The binder covered a surface built mostly from loops, with a few strand residues alongside, on a DUF551 domain-containing protein from Pasteurellaceae. Aromatic and acidic side chains made up much of this patch. The binder was a nanobody, and numbering runs sequentially along each chain shown, not by an antibody scheme.

Target sequence, possibly one domain of the protein: MTLMEAEKHLVERMQIKKNNNWISVKDSLPEINPIYEFFEKTGDCLLYGLEEQDDIPHQFIGYMIRGNRFYSENGECYKVTHWQRLPKPPIK

Starting nanobody: QVQLVESGGGSVQAGGSLRLSCAASGNTFSIYAVGWFRQAPGKEREGVAALMVRSGLTYYADSVKGRFTVSLDNAKNTVYLQMNSLKPEDTALYYCAASLRTLGNEGSRMSDFVYWGQGTQVTVSA

Folding the sequences together gives this model.
């Protein structure tokens, strides 16, 4: 990794942290996990947007499937604008 | 714990239809996904169809897509597999299985399915 690449990564991380760790879906998408056999989807993420058309924007847990479509536990989301990784499990 | 009971298997001629049922009981709130699997003699068990109970996301194997439909009746805690346009190649022992809600487990792999029914035989004659 070159010095220029390292500096770019640092700036990107600082910008994400300033935005409360939210990543715009226009900038980057979560990765679909290749281990999954049945549902071609990401692992769980913290999502921001509208689960239903008439909602107020809010955060919730969900995932993305192939075709850049987002789901919560209540079904396909109307509009997701941002995402971030869930924290890792606590260390016992 | 969760108990699963399949029903609806039997013998049918090619081109026919059957509907399998998977009735769930016990701690059904803990169920994340229900999957239908099948195993023909001399073959490995394979996933056929699956449904995430709350979100409604479905999965179908390529060999059954367009012919089989998985659905849920929440009031009866029952998952159905509607099998249309049956072929002799669909002959197998069919199982339903359930995965549980856990942090980091999402019902996307066969190993995530921890409760299994007894199986119901489907035989499709030419």
């Amino acid at each position: 990794m070159t010095l220029m690449e390292a500096e770019k990564h640092l700036v990107e991380r600082m910008q994400i942290k300033k935005n409360n760790n939210w990543i715009s879906v226009k900038d980057s998408l979560p990765e679909i996990n290749p281990i999954y056999e049945f549902f071609e989807k990401t692992g769980d993420c913290l999502l921001y947007g509208l689960e239903e058309q008439d909602d107020i924007p809010h955060q919730f847990i969900g995932y993305m499937i192939r075709g850049n479509r987002f789901y919560s536990e209540n079904g396909e989301c109307y509009k997701v604008t941002h995402w971030q990784r869930l924290p890792k499990p606590p260390i016992k | 714990q969760v108990q699963l009971v399949e029903s609806g298997g039997g013998s049918v001629q090619a081109g026919g239809s059957l509907r399998l049922s998977c009735a769930a009981s016990g701690n059904t709130f803990s169920i994340y996904a229900v999957g239908w699997f099948r195993q023909a003699p001399g073959k490995e068990r394979e996933g056929v169809a699956a449904l995430m109970v709350r979100s409604g996301l479905t999965y179908y194997a390529d060999s059954v897509k367009g012919r089989f439909t998985v659905s849920l009746d929440n009031a009866k805690n029952t998952v159905y597999l509607q099998m249309n346009s049956l072929k002799p190649e669909d002959t197998a022992l069919y199982y339903c299985a359930a995965s549980l809600r856990t942090l980091g487990n999402e019902g996307s792999r066969m190993s995530d399915f921890v409760y299994w029914g007894q199986g119901t035989q489907v035989t499709v004659s030419a």

Every structure and outcome here reflects how a predictive model saw the interface, and none was measured in a laboratory. Each design was made from the best one so far, the incumbent, and its substitutions were carried forward only if it displaced that incumbent.

## Design 1: positions 55 and 58

When tyrosine in place of Ser55 and asparagine in place of Thr58 were introduced into the starting nanobody, predicted binding declined. In CDR2, Ser55 had hydrogen-bonded to target Tyr63 and, backbone to backbone, to Glu73, while Thr58 only grazed target Phe39. The variant could not be placed reliably. Tyrosine may have crowded a tight site, but neither substitution was tested alone.

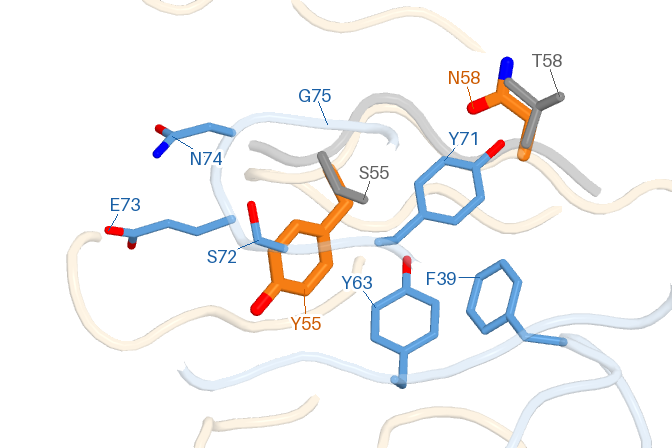
Tyrosine in place of Ser55 and asparagine in place of Thr58 near target Phe39, Tyr63 and Glu73, with old side chains gray, new ones orange and target residues blue. Throughout, dashed lines are the polar contacts of just the one model drawn; only those that persist from model to model count as bonds in the text.

## Design 2: position 52

Modelled binding strength with arginine in place of Met52 seemed far lower than for the incumbent. This CDR2 methionine had rested against target Phe39, Lys41 and Tyr63. No dependable arrangement emerged for arginine, whose positive charge was plausibly unwelcome in a largely nonpolar site beside a lysine.

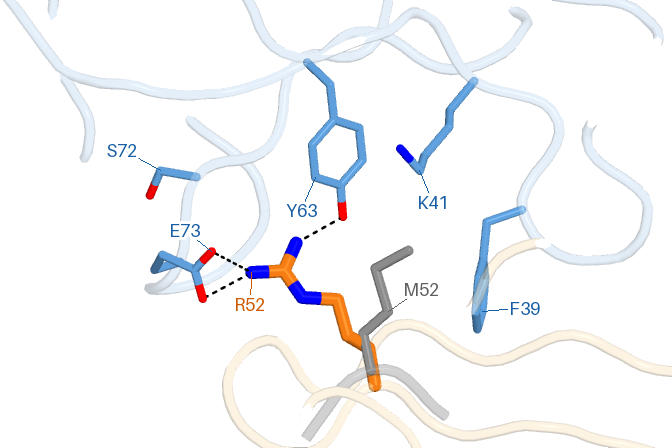
Arginine in place of Met52, with target Phe39, Lys41 and Tyr63.

## Design 3: position 108

With arginine in place of Ser108, contact with the target was expected to weaken. The CDR3 serine had lain against target Tyr36 and paired its backbone with those of Glu37 and Phe38. Such a close approach may have left little room for a long side chain, although the variant's placement was uncertain.

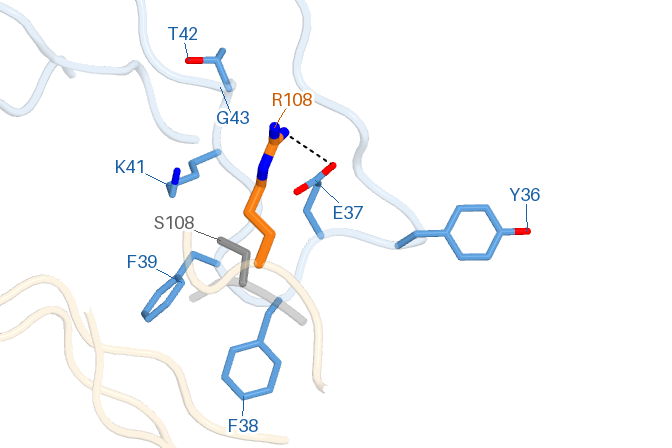
Arginine in place of Ser108, with target Tyr36, Glu37, Phe38 and Phe39.

## Design 4: position 113

Predicted binding with leucine in place of Phe113 was severely impaired. The CDR3 phenylalanine had met target Phe38, and without it the complex was poorly defined. Because leucine is also hydrophobic, the loss suggested a need for the ring's reach or flat face.

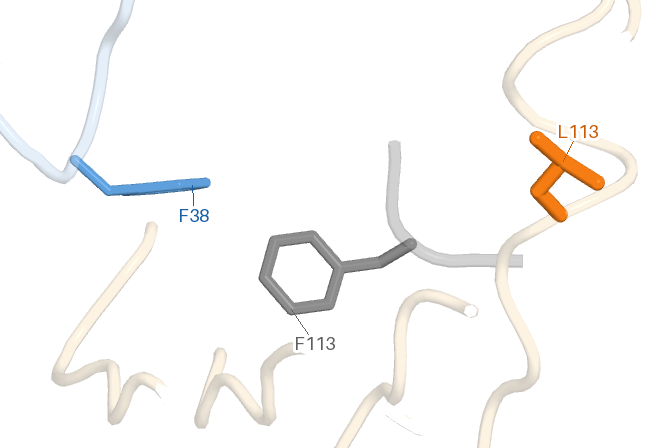
Leucine in place of Phe113, laid onto the incumbent's pose beside target Phe38.

## Design 5: position 108

When methionine was introduced in place of Ser108, computed binding declined sharply. No trustworthy structure showed what became of the serine's backbone bonds to target Glu37 and Phe38. An uncharged long side chain had now fared badly too, which pointed to length more than charge.

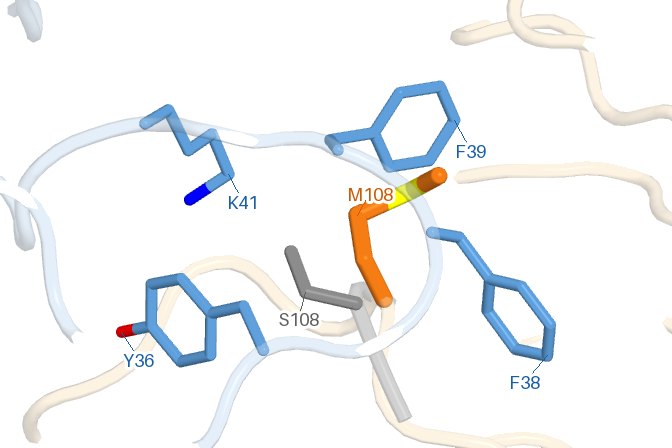
Methionine in place of Ser108, superimposed on the incumbent's pose with target Tyr36, Phe38 and Phe39.

## Design 6: position 108

Predicted binding strength with asparagine in place of Ser108 was higher, and this design became the incumbent. Asparagine kept the serine's contacts with target Tyr36, Glu37 and Phe38 and added a hydrogen bond to the backbone of Phe39. A short amide suits exposed backbone groups, so this bond was a likely source of the gain. Elsewhere, binder Leu103 reached target Pro89, while binder Ser55 and Arg101 lost their contacts with target Glu73.

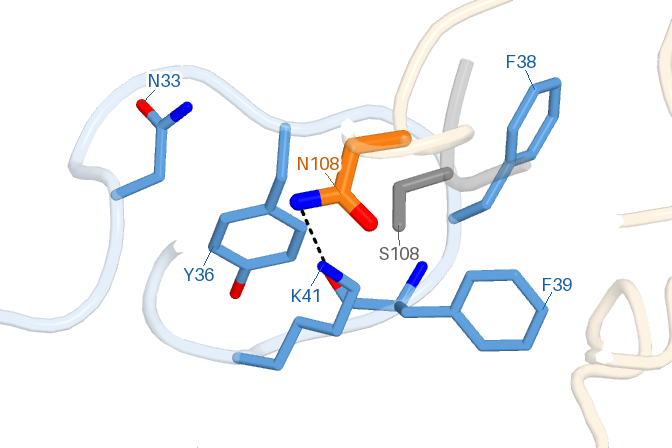
Asparagine in place of Ser108, with target Tyr36, Phe38 and Phe39.

## Design 7: positions 57 and 103

With isoleucine in place of both Leu57 and Leu103, contact with the target was expected to weaken greatly. Leu57 in CDR2 had nestled among target Phe39, Tyr63, Ile65 and Tyr71, and Leu103 in CDR3 against target Pro89. The variant had no well-defined binding mode. Branching nearer the backbone may have spoiled the fit at either position.

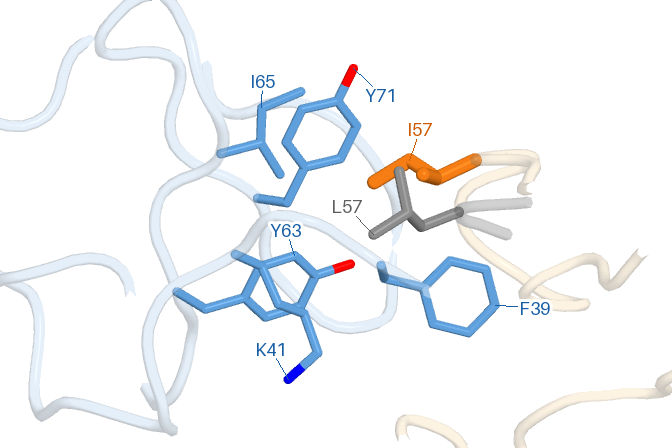
Isoleucine in place of Leu57, with target Phe39, Tyr63, Ile65 and Tyr71.

## Design 8: position 57

Modelled binding with alanine in place of Leu57 was heavily impaired. The resulting geometry was uncertain, but a methyl group probably could not fill the hydrophobic space that leucine had occupied between target Phe39, Tyr63, Ile65 and Tyr71.

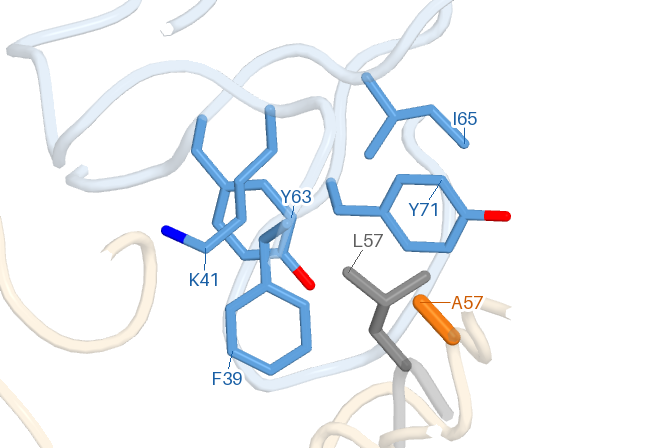
Alanine in place of Leu57, with target Phe39, Tyr63, Ile65 and Tyr71.

## Design 9: positions 50 and 59

When serine in place of Ala50 and phenylalanine in place of Tyr59 were introduced, predicted binding fell steeply. Both original CDR2 residues had touched target Phe39, and the tyrosine also met Phe38. No convincing complex emerged. Adding a hydroxyl beside a nonpolar ring, removing the tyrosine's hydroxyl, or both could have been responsible.

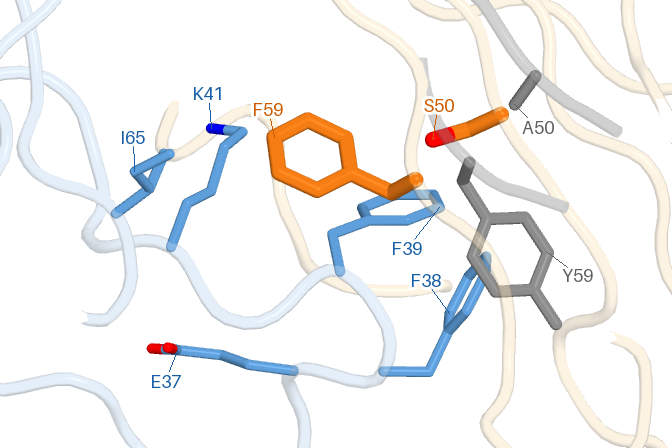
Serine in place of Ala50 and phenylalanine in place of Tyr59, with target Phe38 and Phe39.

## Design 10: positions 50 and 52

Computed binding strength with isoleucine in place of Ala50 and leucine in place of Met52 seemed lower than for the incumbent. Isoleucine reached target Phe38 as well as Phe39, whereas leucine kept Phe39 but lost the methionine's contacts with Lys41 and Tyr63. A hydrogen bond from binder Tyr32 to target Asp44 also disappeared. The added packing apparently did not compensate, though neither substitution could be singled out.

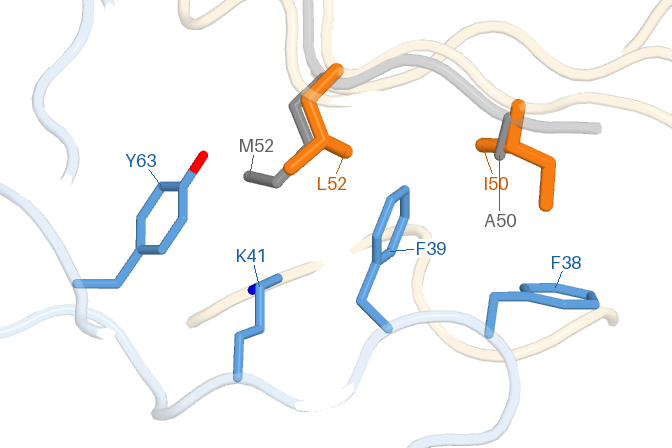
Isoleucine in place of Ala50 and leucine in place of Met52, with target Phe38, Phe39, Lys41 and Tyr63.

## Design 11: position 59

With alanine in place of Tyr59, the hold on the target was predicted to weaken. Alanine still touched target Phe38 and Phe39, but presumably covered less of them than a ring had. Binder Arg109 lost contact with target Glu37. New packing of binder Ala50 against target Phe38 and a restored backbone bond from binder Ser55 to target Glu73 did not make up the difference.

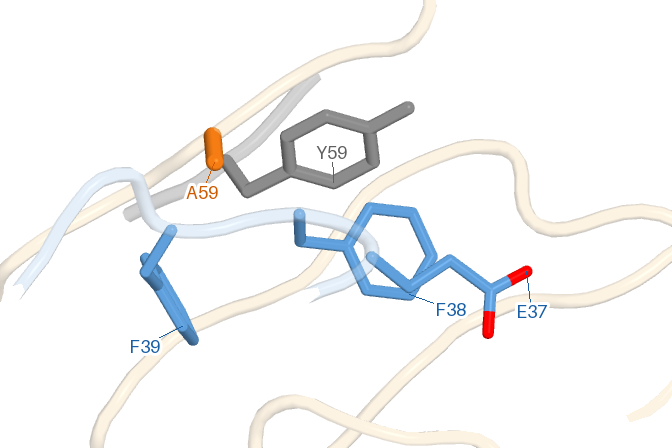
Alanine in place of Tyr59, with target Glu37, Phe38 and Phe39.

## Design 12: positions 29 and 55

Predicted binding with serine in place of Phe29 and glycine in place of Ser55 was improved, and both joined Asn108 in the incumbent. Position 29, in CDR1, made no persistent target contact before or after. Glycine exchanged the hydrogen bond to target Tyr63 for a backbone-to-backbone bond with Glu73. Its flexibility may have eased that approach, although an indirect effect of binder Ser29 remained possible.

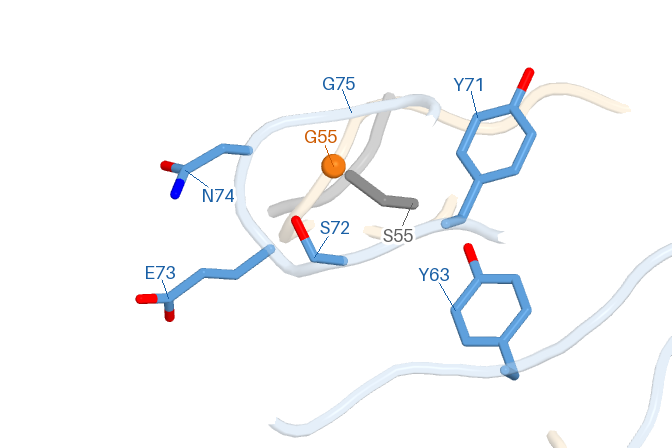
Glycine in place of Ser55, with target Tyr63 and Glu73.

## Design 13: positions 52, 57, 59 and 107

When the incumbent received tryptophan in place of Met52, alanine in place of Leu57, methionine in place of Tyr59 and arginine in place of Gly107, modelled binding declined drastically. The three original CDR2 residues had all pressed against target Phe39, while binder Gly107 only skimmed target Phe38 and Phe39. The new contacts could not be established. Alanine at 57 had been very damaging alone and may have sufficed here.

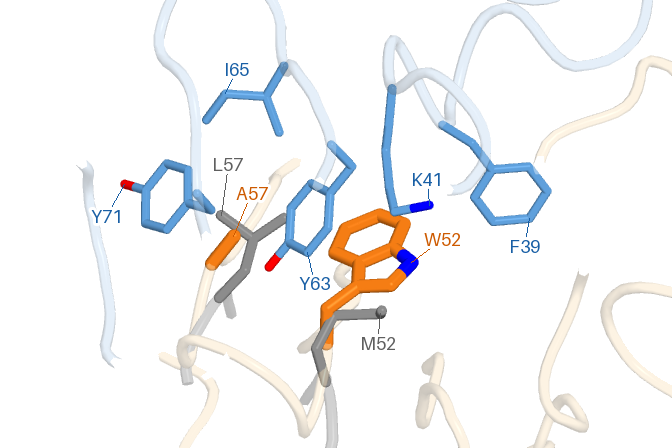
Alanine in place of Leu57 and tryptophan in place of Met52, with target Phe39, Lys41, Tyr63, Ile65 and Tyr71.

## Design 14: positions 52, 58, 103 and 110

With valine in place of Met52, isoleucine in place of Thr58, glutamate in place of Leu103 and proline in place of Met110, predicted binding strength was higher than for the incumbent. All four were carried forward.

Proline, in CDR3, replaced a backbone hydrogen bond to target Glu37 with packing against Tyr36 and Glu37. Valine retained only target Phe39, glutamate drew back from target Pro89, and position 58 stayed marginal. Binder Phe37 and Phe113 gained contact with target Glu37, and binder Ala50 with target Phe38. Binder Tyr32, Asn108 and Arg109 lost interactions with target Asp44, Phe38 and Glu37, respectively. Proline sits well against aromatic rings and may have stiffened the loop, but the gain could be assigned only to the set.

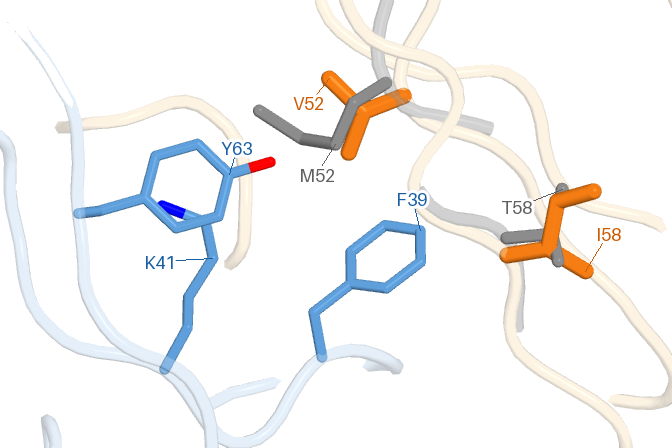
Valine in place of Met52 and isoleucine in place of Thr58, with target Phe39, Lys41 and Tyr63.

## Design 15: position 59

With arginine in place of Tyr59, contact with the target was expected to weaken greatly. Arginine still lay against target Phe38 and Phe39, probably a poor setting for a charge. Binder Arg54 moved its salt bridge from target Glu73 to Asp44, and binder Phe37 and Phe113 lost target Glu37. New contacts from binder Val52 and Arg54 to target Tyr63 did not rescue the design.

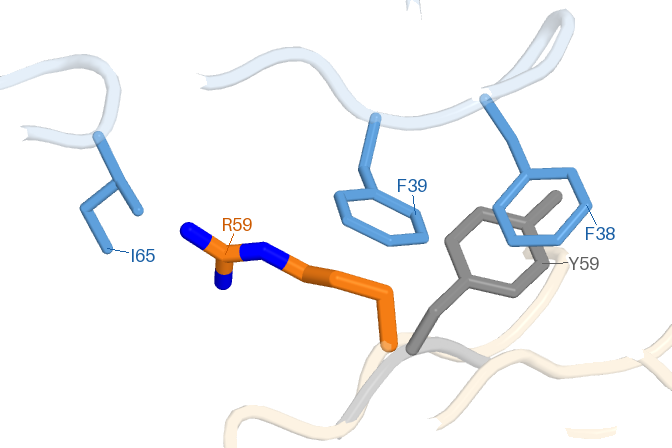
Arginine in place of Tyr59, with target Phe38, Phe39 and Ile65.

## Design 16: positions 50, 57, 101 and 113

With isoleucine in place of both Ala50 and Leu57, lysine in place of Arg101 and tyrosine in place of Phe113, computed binding was severely impaired. The nanobody shifted on the target. Position 50 kept its partners, but position 57 lost target Phe39, lysine lacked the arginine's salt bridge to target Asp44, and tyrosine left target Glu37 and Phe38, merely brushing Phe39. Binder Phe37 and Gly55 also lost contacts, while binder Tyr32 and Val52 gained some. Disturbed packing around the target's paired phenylalanines was a plausible cause, consistent with designs 4 and 7.

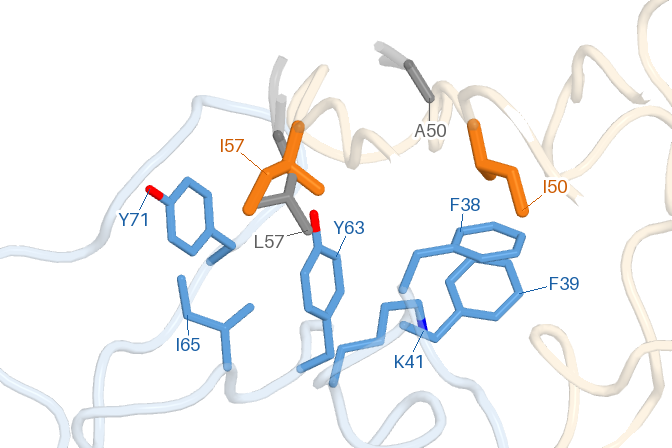
Isoleucine in place of both Leu57 and Ala50, with target Phe38, Phe39, Tyr63, Ile65 and Tyr71.

## The resulting nanobody

Design 14 was the best overall and was predicted to bind far better than the starting nanobody, with a confidently modelled interface. It carried Ser29, Val52, Gly55, Ile58, Glu103, Asn108 and Pro110.

Final sequence: QVQLVESGGGSVQAGGSLRLSCAASGNTSSIYAVGWFRQAPGKEREGVAALVVRGGLIYYADSVKGRFTVSLDNAKNTVYLQMNSLKPEDTALYYCAASLRTEGNEGNRPSDFVYWGQGTQVTVSA

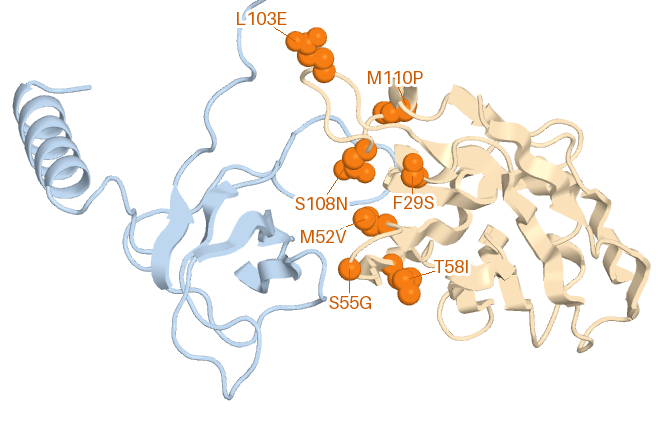
The whole final complex, with the target pale blue, the binder pale orange and side chains that differ from the start as orange spheres.

## What the predictions favored

The predictions favored a closely fitted, uncharged surface around target Phe38 and Phe39. On the binder, single substitutions gave the clearest support to phenylalanine at 113, tyrosine at 59 and leucine at 57, the last also reaching target Tyr63, Ile65 and Tyr71. The binder's framework Phe37, a small alanine at 50 and a nonpolar methionine or valine at 52 completed this surface.

Around it, the predictions favored compact binder residues close to the target's loops: asparagine at 108 for hydrogen bonding and, on evidence from combined substitutions only, glycine at 55 and proline at 110. Binder Arg54 and Arg101 paired with target Glu73 and Asp44, although neither was tested alone.

The predictions disfavored arginine at binder positions 52 and 59, long side chains at 108, and smaller ones at 57, 59 or 113. Isoleucine at 50 or 57 and aromatic bulk at 52 or 55 appeared only in combinations that fared worse, and so warranted caution.